Student: The target is a YgiT-type zinc finger protein from Paenibacillaceae: MAVMKVRCARCGENVVLQVKQYIVNNAIAWSEAYSCVNCGNEVVSDDWGDQTPNEVRKAILEQEGEWELVILKHGENKSRFLRKLRDALSLTLQKVSDLCKKIPGTLIAGTFQEMLLLKIRLALPDEDISINRVK

The starting antibody Fv, with heavy (HC) and light (LC) chains each numbered sequentially, is: VH: QVQLVQSGAEVKKPGASVKVSCKAFGYGANEGVVHWVRQAPGQGLEWVGWISMDSGKTNYAQKFQGRVTMTRDTSISTAYMELSRLRSDDTAVYYCARPGKYHPGLAIWGQGTMVTVSS VL: DIQMTQSPSSVSASVGDRVTIACRASESIEDDLNWYQQRPGKAPQLLIYAADNLESGVPSRFSGSGSGTDFTLTINSLQPEDFATYYCQQDDKAPFTFGGGTKLEIK

A model of the two together, with the target as the first chain:
Amino acid sequence: MAVMKVRCARCGENVVLQVKQYIVNNAIAWSEAYSCVNCGNEVVSDDWGDQTPNEVRKAILEQEGEWELVILKHGENKSRFLRKLRDALSLTLQKVSDLCKKIPGTLIAGTFQEMLLLKIRLALPDEDISINRVK
Amino acid sequence: QVQLVQSGAEVKKPGASVKVSCKAFGYGANEGVVHWVRQAPGQGLEWVGWISMDSGKTNYAQKFQGRVTMTRDTSISTAYMELSRLRSDDTAVYYCARPGKYHPGLAIWGQGTMVTVSS
Amino acid sequence: DIQMTQSPSSVSASVGDRVTIACRASESIEDDLNWYQQRPGKAPQLLIYAADNLESGVPSRFSGSGSGTDFTLTINSLQPEDFATYYCQQDDKAPFTFGGGTKLEIK
Repeated sequence: MAVMKVRCARCGENVVLQVKQYIVNNAIAWSEAYSCVNCGNEVVSDDWGDQTPNEVRKAILEQEGEWELVILKHGENKSRFLRKLRDALSLTLQKVSDLCKKIPGTLIAGTFQEMLLLKIRLALPDEDISINRVK
Repeated sequence: QVQLVQSGAEVKKPGASVKVSCKAFGYGANEGVVHWVRQAPGQGLEWVGWISMDSGKTNYAQKFQGRVTMTRDTSISTAYMELSRLRSDDTAVYYCARPGKYHPGLAIWGQGTMVTVSS
Repeated sequence: DIQMTQSPSSVSASVGDRVTIACRASESIEDDLNWYQQRPGKAPQLLIYAADNLESGVPSRFSGSGSGTDFTLTINSLQPEDFATYYCQQDDKAPFTFGGGTKLEIK
């Protein structure tokens, strides 16, 4: 969970907005919440879309760190792996093939929930894939 | 993305009142707080106050207490600032502005409304 | 009311120069400090919020630093479009006061 300073919609005073990514229905979602100590306003909202708002994603990366998806083996069927990766990242086969050259090693980095969603979609054995904090 | 459009320039005599409008367009037009900031010719920026589009609650700088009234009409997504008992030193450009969605800084500004107070 | 003191009130510089503008609050405002650029005849534009966060679309040659009472805006490698007036503003406590401004002029 990350925090951001925003204005209360009711009274205009500074409040701390709590933001969190999570996975629902095979997609990234995010929640936003605050309680205003000045006027008692309480706000909770959740949203979905193709991309988490840049400011929210930046706050999550800064406060929870950047995470890398490390793959040791792509499994027995390379073509199936490349297809899964293409579909998950919405990239060309050439770009996906270039990413695959990084295996064994770090495939991609992002927020923890982004890495977790990609891990779920790739469905590799747990001993072959991990999510690690980038130093 | 919200866009703010203000009413046109006004010329007033001392002792009169002026009412400036600020219409919001786009997603979130009726949400949040609208700030008012003025700038006398050749001078710096001065915060006047804010109004909540949600509740209509206001907060005015002490300097303007008793002379400024801020209102809003959510049916047309418009905030108003009225300044009474005008003096020549109220001559300024009056801006409306709003914070960004994810930070308190004033990211969105109207084009400004020139108010001239002269005999 | 929290008073905001900016210095210098004006500065002359050349394209490519590095310029630093100072802002001081009369009491601690933590990191609740914004920076704005205003070109002649235009509304102000937000550059920096919360002391050191760059607003979306603002060039990376702009940076902010400081906390408590002392803050700076730095412009690295001035460009022709950077000649404008710069204002700091505290947003810790109403009234959300501005500094007196710093006019940046071409030498």

All structures and binding outcomes here are predictions, with no experiment behind them.

LC Asp91, in CDR-L3, forms a salt bridge with target Arg7. Does Asp91→Gln tend to improve or spoil binding?

Tutor: It tends to spoil predicted binding, so the starting design remains our reference. No reliable pose emerges. Losing the negative charge beside the arginine is a plausible cause, but there are no contacts to confirm it.

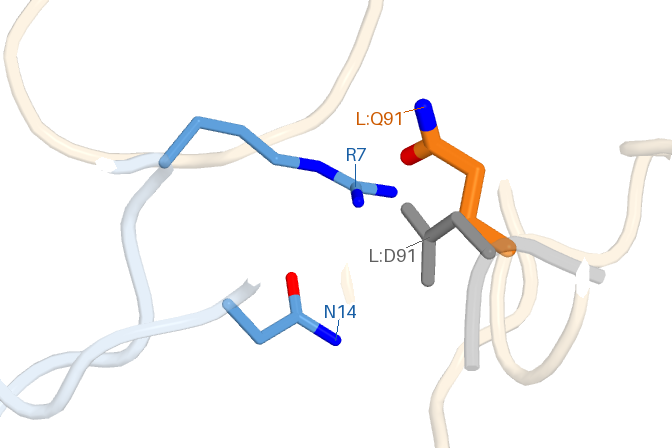
LC Asp91→Gln near target Arg7 and Asn14, with the old side chain gray, the new one orange and target residues blue. Dashes in these pictures mark polar contacts in a single prediction; only those that persist from model to model count as bonds in the text.

Student: HC Ser52, in CDR-H2, hydrogen-bonds to the backbone of target Ala9 and Arg10. Is Ser52→Thr a gain or a loss, in your view?

Tutor: A predicted gain, and this variant becomes the reference. Threonine keeps the bond to Arg10 and rests against target Arg10 and Cys11, so its extra methyl probably improves the fit to this loop. Elsewhere, LC Asn53 gains a hydrogen bond to target Lys58, while LC Asp91 loses its salt bridge.

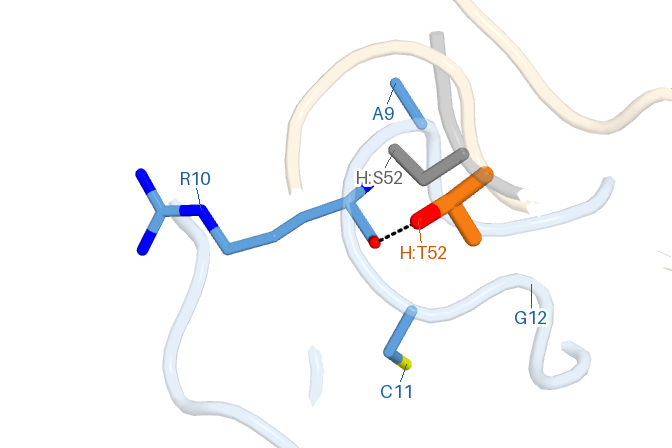
HC Ser52→Thr beside target Ala9, Arg10, Cys11 and Gly12.

Student: In CDR-H3, HC Lys101 grazes target Val6 and Glu32. HC Tyr102 nestles among target Met4, Leu17, Glu32, Pro53, Glu55 and Val56, hydrogen-bonding to Glu32. Say we engineer in Lys101→Arg and Tyr102→Ala. Gain, loss, or no real change?

Tutor: A large predicted loss, with no dependable pose. Alanine cannot fill the space of the ring, which is the likely problem, though the two mutations aren't separated.

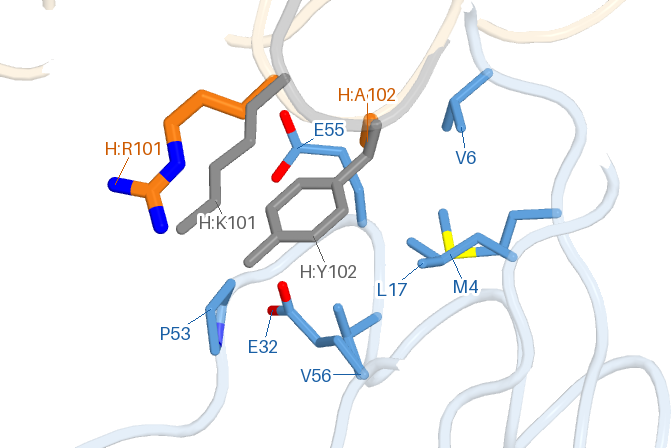
HC Lys101→Arg and Tyr102→Ala laid onto the reference pose, near target Met4, Val6, Leu17 and Glu32.

Student: HC Gly32, in CDR-H1, only brushes target Ala9. Does Gly32→Asn improve or spoil binding?

Tutor: It seems to do neither in the prediction, so the reference keeps glycine. Asparagine also just brushes Ala9, and its amide apparently finds nothing useful to do.

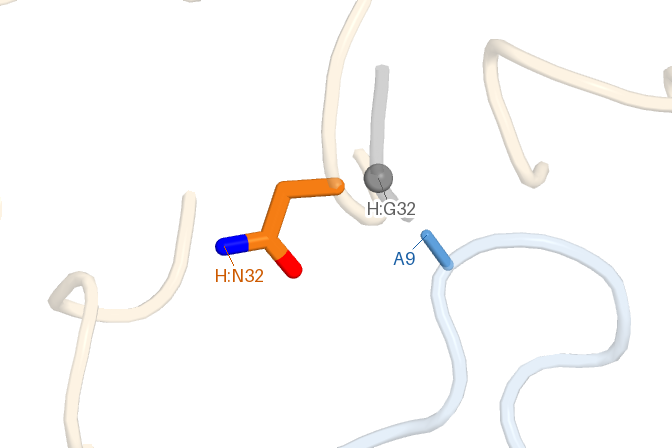
HC Gly32→Asn beside target Ala9.

Student: HC His103 lightly touches target Lys5 and Val6, and LC Asn53, in CDR-L2, has that bond to target Lys58. Is HC His103→Gly with LC Asn53→His a gain or a loss?

Tutor: A computed gain, and both mutations enter the reference. Gly103 makes only faint contact, and His53 has no steady partner. However, HC Gly32 gains a backbone-to-backbone hydrogen bond with target Ala9, HC Val33 meets target Gly12, and HC Lys101 forms a salt bridge with target Glu32. Meanwhile HC Trp50 leaves Gly12, and HC Thr52 and Ser55 lose their bonds to the target's Arg10 backbone. Glycine may let the loops settle differently, but neither mutation can take sole credit.

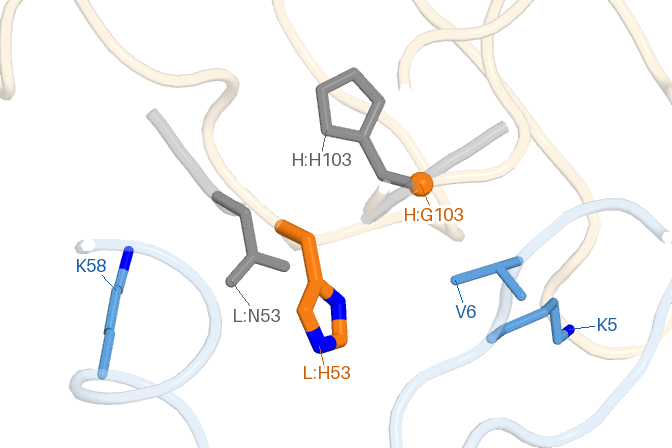
HC His103→Gly and LC Asn53→His with target Lys5, Val6 and Lys58.

Student: Say we put in HC Tyr102→Asp alone, replacing the ring that lies among target Met4, Leu17 and their neighbors. Gain, loss, or no real change?

Tutor: A large loss in predicted binding, and no convincing pose. Aspartate probably fails twice over: it is too small and polar for the nonpolar patch, and it brings negative charge toward target Glu32 and Glu55.

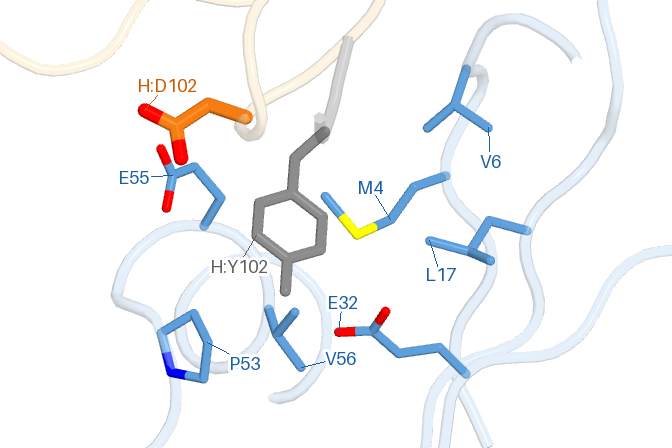
HC Tyr102→Asp laid onto the reference pose, among target Met4, Leu17, Glu32 and Glu55.

Student: HC Gly32 now has its backbone bond to target Ala9. Does Gly32→Val tend to help or spoil binding?

Tutor: It tends to spoil it in the model. The bond gives way to a glancing contact. Also lost are the HC Asp54 salt bridge to target Arg10, and the packing of HC Val33 on target Gly12 and HC Pro104 on target Arg7. Branched valine may disfavor the backbone shape that the bond needs. Asparagine is tolerated, but in a design that lacks this bond.

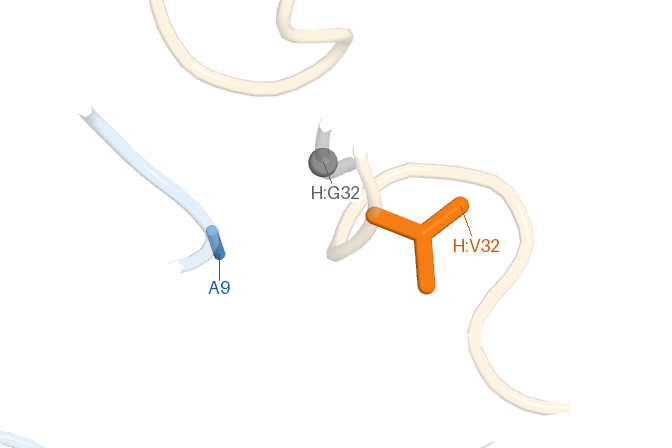
HC Gly32→Val next to target Ala9.

Student: LC Asp32, in CDR-L1, makes a salt bridge with target Lys5, and HC Tyr102 occupies its usual patch. Is HC Tyr102→Arg with LC Asp32→Tyr a gain or a loss?

Tutor: A large predicted loss. The complex can't be placed with confidence. The variant gives up both the tyrosine's packing and a charge pair, and either could be responsible.

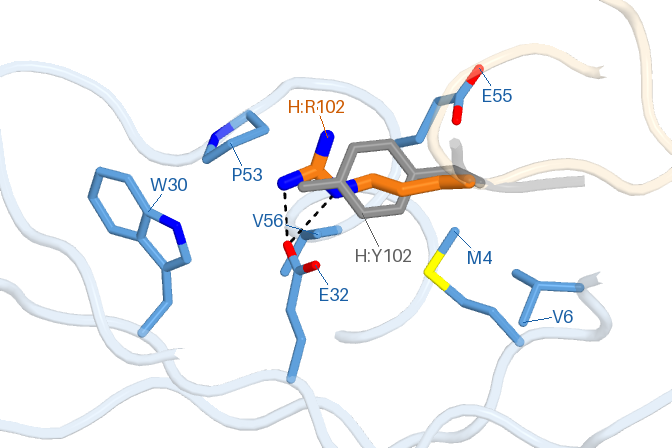
HC Tyr102→Arg with target Met4, Trp30, Glu32 and Glu55.

Student: HC Val33 rests on target Gly12. Say we combine HC Val33→Tyr with HC Tyr102→Lys, replacing the ring bonded to target Glu32. Gain, loss, or no real change?

Tutor: A large computed loss, again without a trustworthy pose. A positive charge near the target's glutamates may be no substitute for the ring, and a bulky residue at 33 might also crowd Gly12.

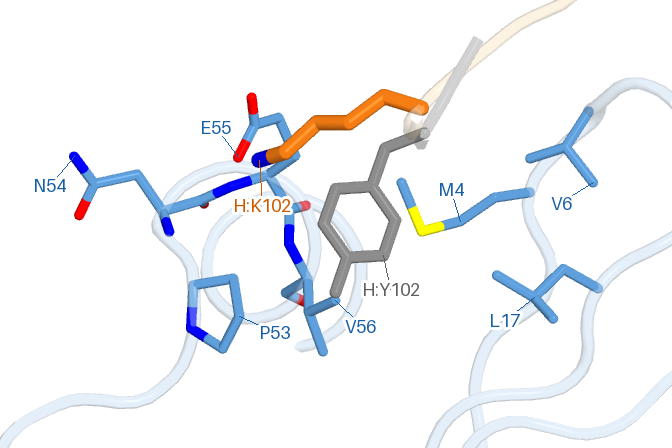
HC Tyr102→Lys laid onto the reference pose, near target Met4, Leu17, Pro53 and Glu55.

Student: HC Asp54 lies against target Arg10 and forms a salt bridge with it. In this reference LC Asp91 does the same with target Arg7, adding a backbone hydrogen bond. Do HC Asp54→Tyr and LC Asp91→Thr improve or spoil binding?

Tutor: They are predicted to spoil it. Tyr54 still touches Arg10 and Thr91 hydrogen-bonds to Arg7, but both salt bridges are gone. HC Pro104 also loses contact with target Lys5, and LC Glu55 comes close to the like-charged target Glu55. The arginines seem to prefer acidic partners, though I can't divide the cost between the mutations.

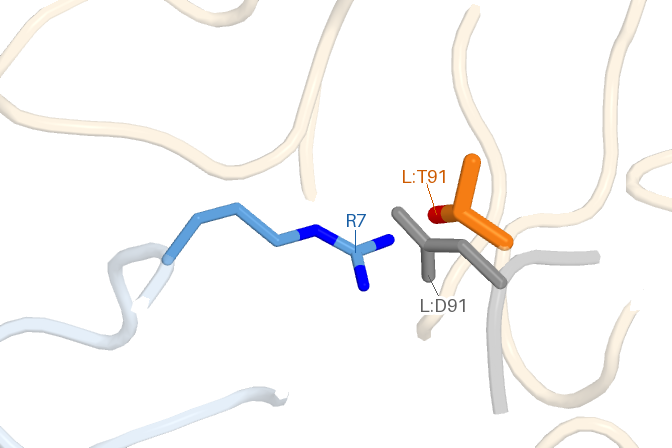
LC Asp91→Thr beside target Arg7.

Student: Is HC Tyr102→Trp a gain or a loss, given tyrosine's broad packing and its hydrogen bond to target Glu32?

Tutor: A loss, as modelled. Tryptophan touches the same target residues but doesn't make the hydrogen bond. That suggests an aromatic ring preserves the packing, while tyrosine's hydroxyl or smaller size gives the better match.

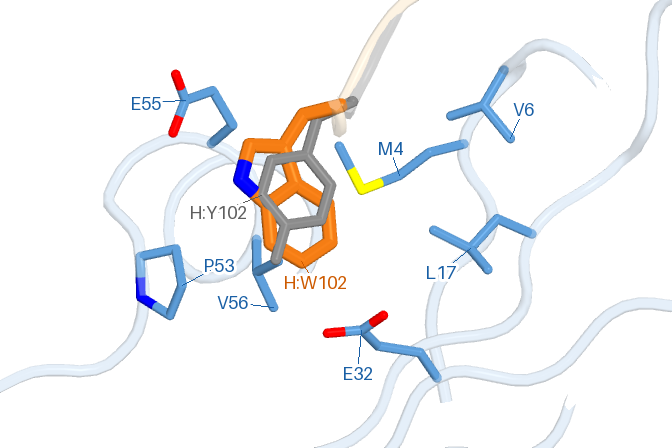
HC Tyr102→Trp among target Met4, Leu17, Glu32, Pro53 and Val56.

Student: HC Trp50, in CDR-H2, now just skims target Cys11. Say we pair HC Trp50→Pro with HC Tyr102→Leu at the nonpolar patch. Gain, loss, or no real change?

Tutor: A large predicted loss, with no settled pose. Leucine is hydrophobic but lacks both ring and hydroxyl, and proline could distort the backbone at 50. Either or both may matter.

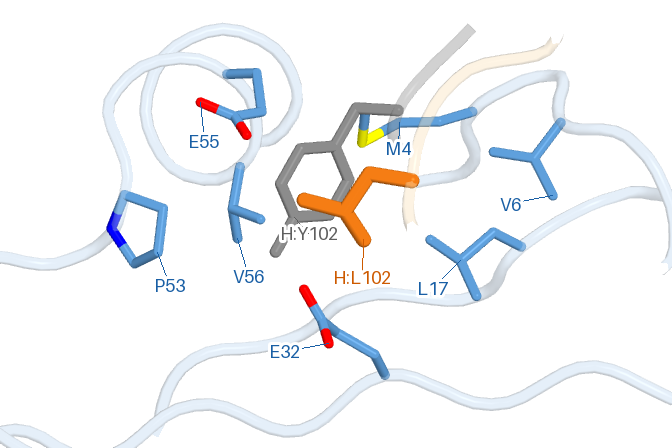
HC Tyr102→Leu with target Met4, Leu17, Glu32 and Val56.

Student: HC Pro104, in CDR-H3, sits against target Lys5 and Arg7, with a backbone hydrogen bond to Arg7. Does Pro104→Thr improve or spoil binding?

Tutor: It improves predicted binding and joins the reference. Threonine keeps those contacts and adds target Val6. HC Glu31 also reaches target Ala9, although LC Asp91 loses its packing and backbone bond with Arg7. A less constrained residue may follow this target strand more closely.

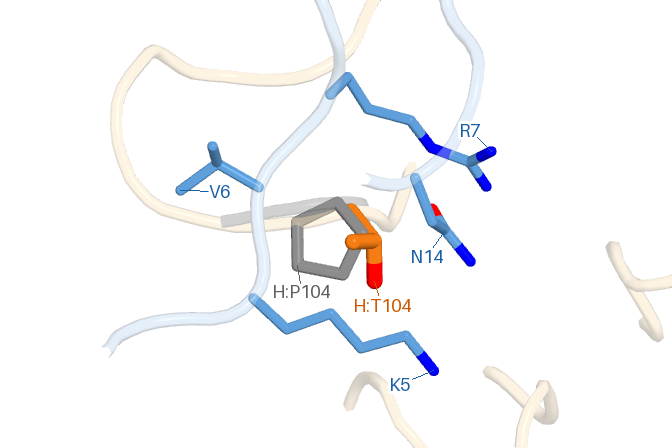
HC Pro104→Thr alongside target Lys5, Val6, Arg7 and Asn14.

Student: HC Thr104 now lies along target Lys5 to Arg7, while LC Phe96, in CDR-L3, has no lasting target contact. Is HC Thr104→Pro with LC Phe96→Leu a gain or a loss?

Tutor: A predicted loss, so neither is kept. Proline lacks the Val6 contact and, here, the backbone bond to Arg7, though LC Asp91 regains its own. Leu96 finds no steady partner. This fits a preference for threonine at 104.

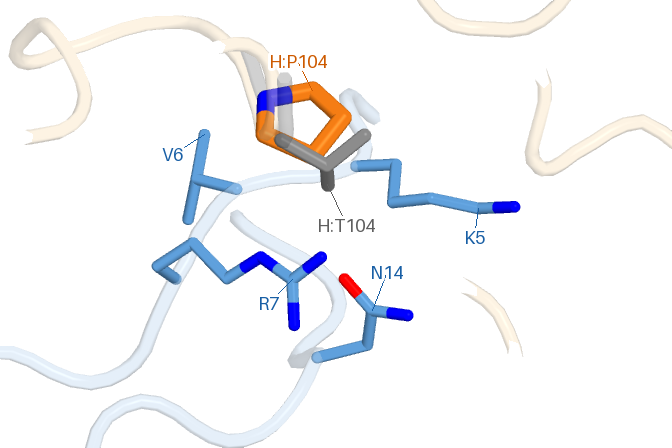
HC Thr104→Pro alongside target Lys5, Val6, Arg7 and Asn14.

Student: HC Gly103 hardly meets target Lys5, Val6 and Arg7. Say we engineer in HC Gly103→Gln, with LC Phe96→Leu at that unengaged position. Gain, loss, or no real change?

Tutor: A computed gain, and both enter the reference. Gln103 hydrogen-bonds to target Glu55, in a helix, while HC Thr104 stops packing against Arg7. Leu96 still makes no steady contact. The new bond is the likelier explanation, but an indirect effect of leucine can't be excluded.

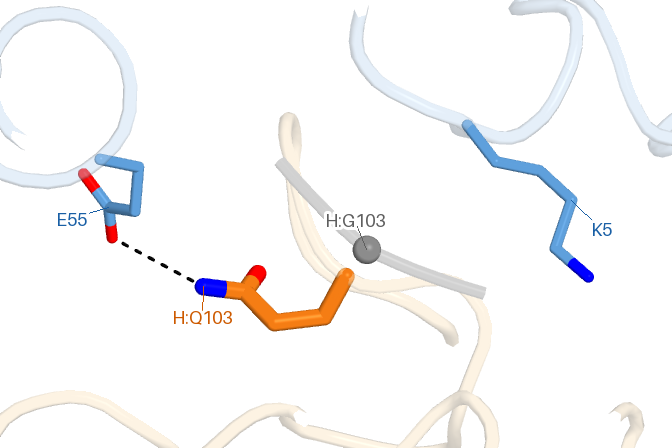
HC Gly103→Gln with target Lys5 and Glu55.

Student: Which design ranks best overall?

Tutor: That last variant, which differs from the start by HC Ser52→Thr, His103→Gln and Pro104→Thr, and LC Asn53→His and Phe96→Leu. Its predicted binding is far better than the start's, with moderate confidence in the interface. Its sequence is: VH: QVQLVQSGAEVKKPGASVKVSCKAFGYGANEGVVHWVRQAPGQGLEWVGWITMDSGKTNYAQKFQGRVTMTRDTSISTAYMELSRLRSDDTAVYYCARPGKYQTGLAIWGQGTMVTVSS VL: DIQMTQSPSSVSASVGDRVTIACRASESIEDDLNWYQQRPGKAPQLLIYAADHLESGVPSRFSGSGSGTDFTLTINSLQPEDFATYYCQQDDKAPLTFGGGTKLEIK

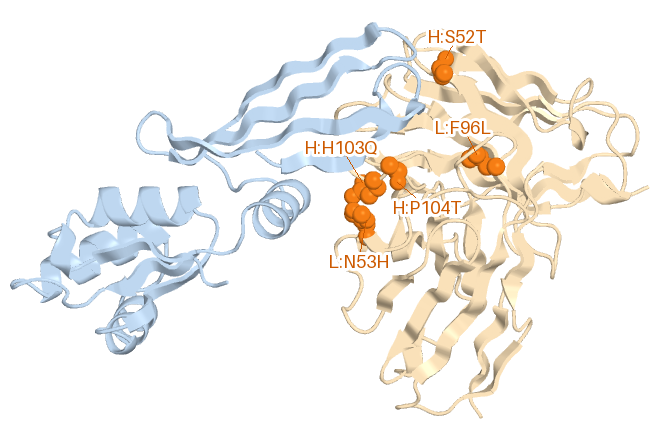
The final complex, with the target pale blue, the binder pale orange and side chains that differ from the start as orange spheres.

Student: So what does this target want from a binder?

Tutor: Above all, the predictions favor tyrosine at HC 102, its ring on the patch around target Met4, Leu17, Pro53 and Val56, with a hydrogen bond to target Glu32. Around it, the best design pairs HC Lys101 with Glu32, offers the amide of HC Gln103 to target Glu55, and lays HC Thr104 along the target strand.

They also favor acidic partners for the target's basic residues: LC Asp31 and Asp32 for Lys5, LC Asp91 for Arg7, and HC Asp54 for Arg10. Near the target's Ala9 loop, they favor threonine over serine at HC 52 and glycine over valine at HC 32. They argue against replacing Tyr102, even with tryptophan, and, less firmly because most such variants carry a second mutation, against neutralizing the aspartates.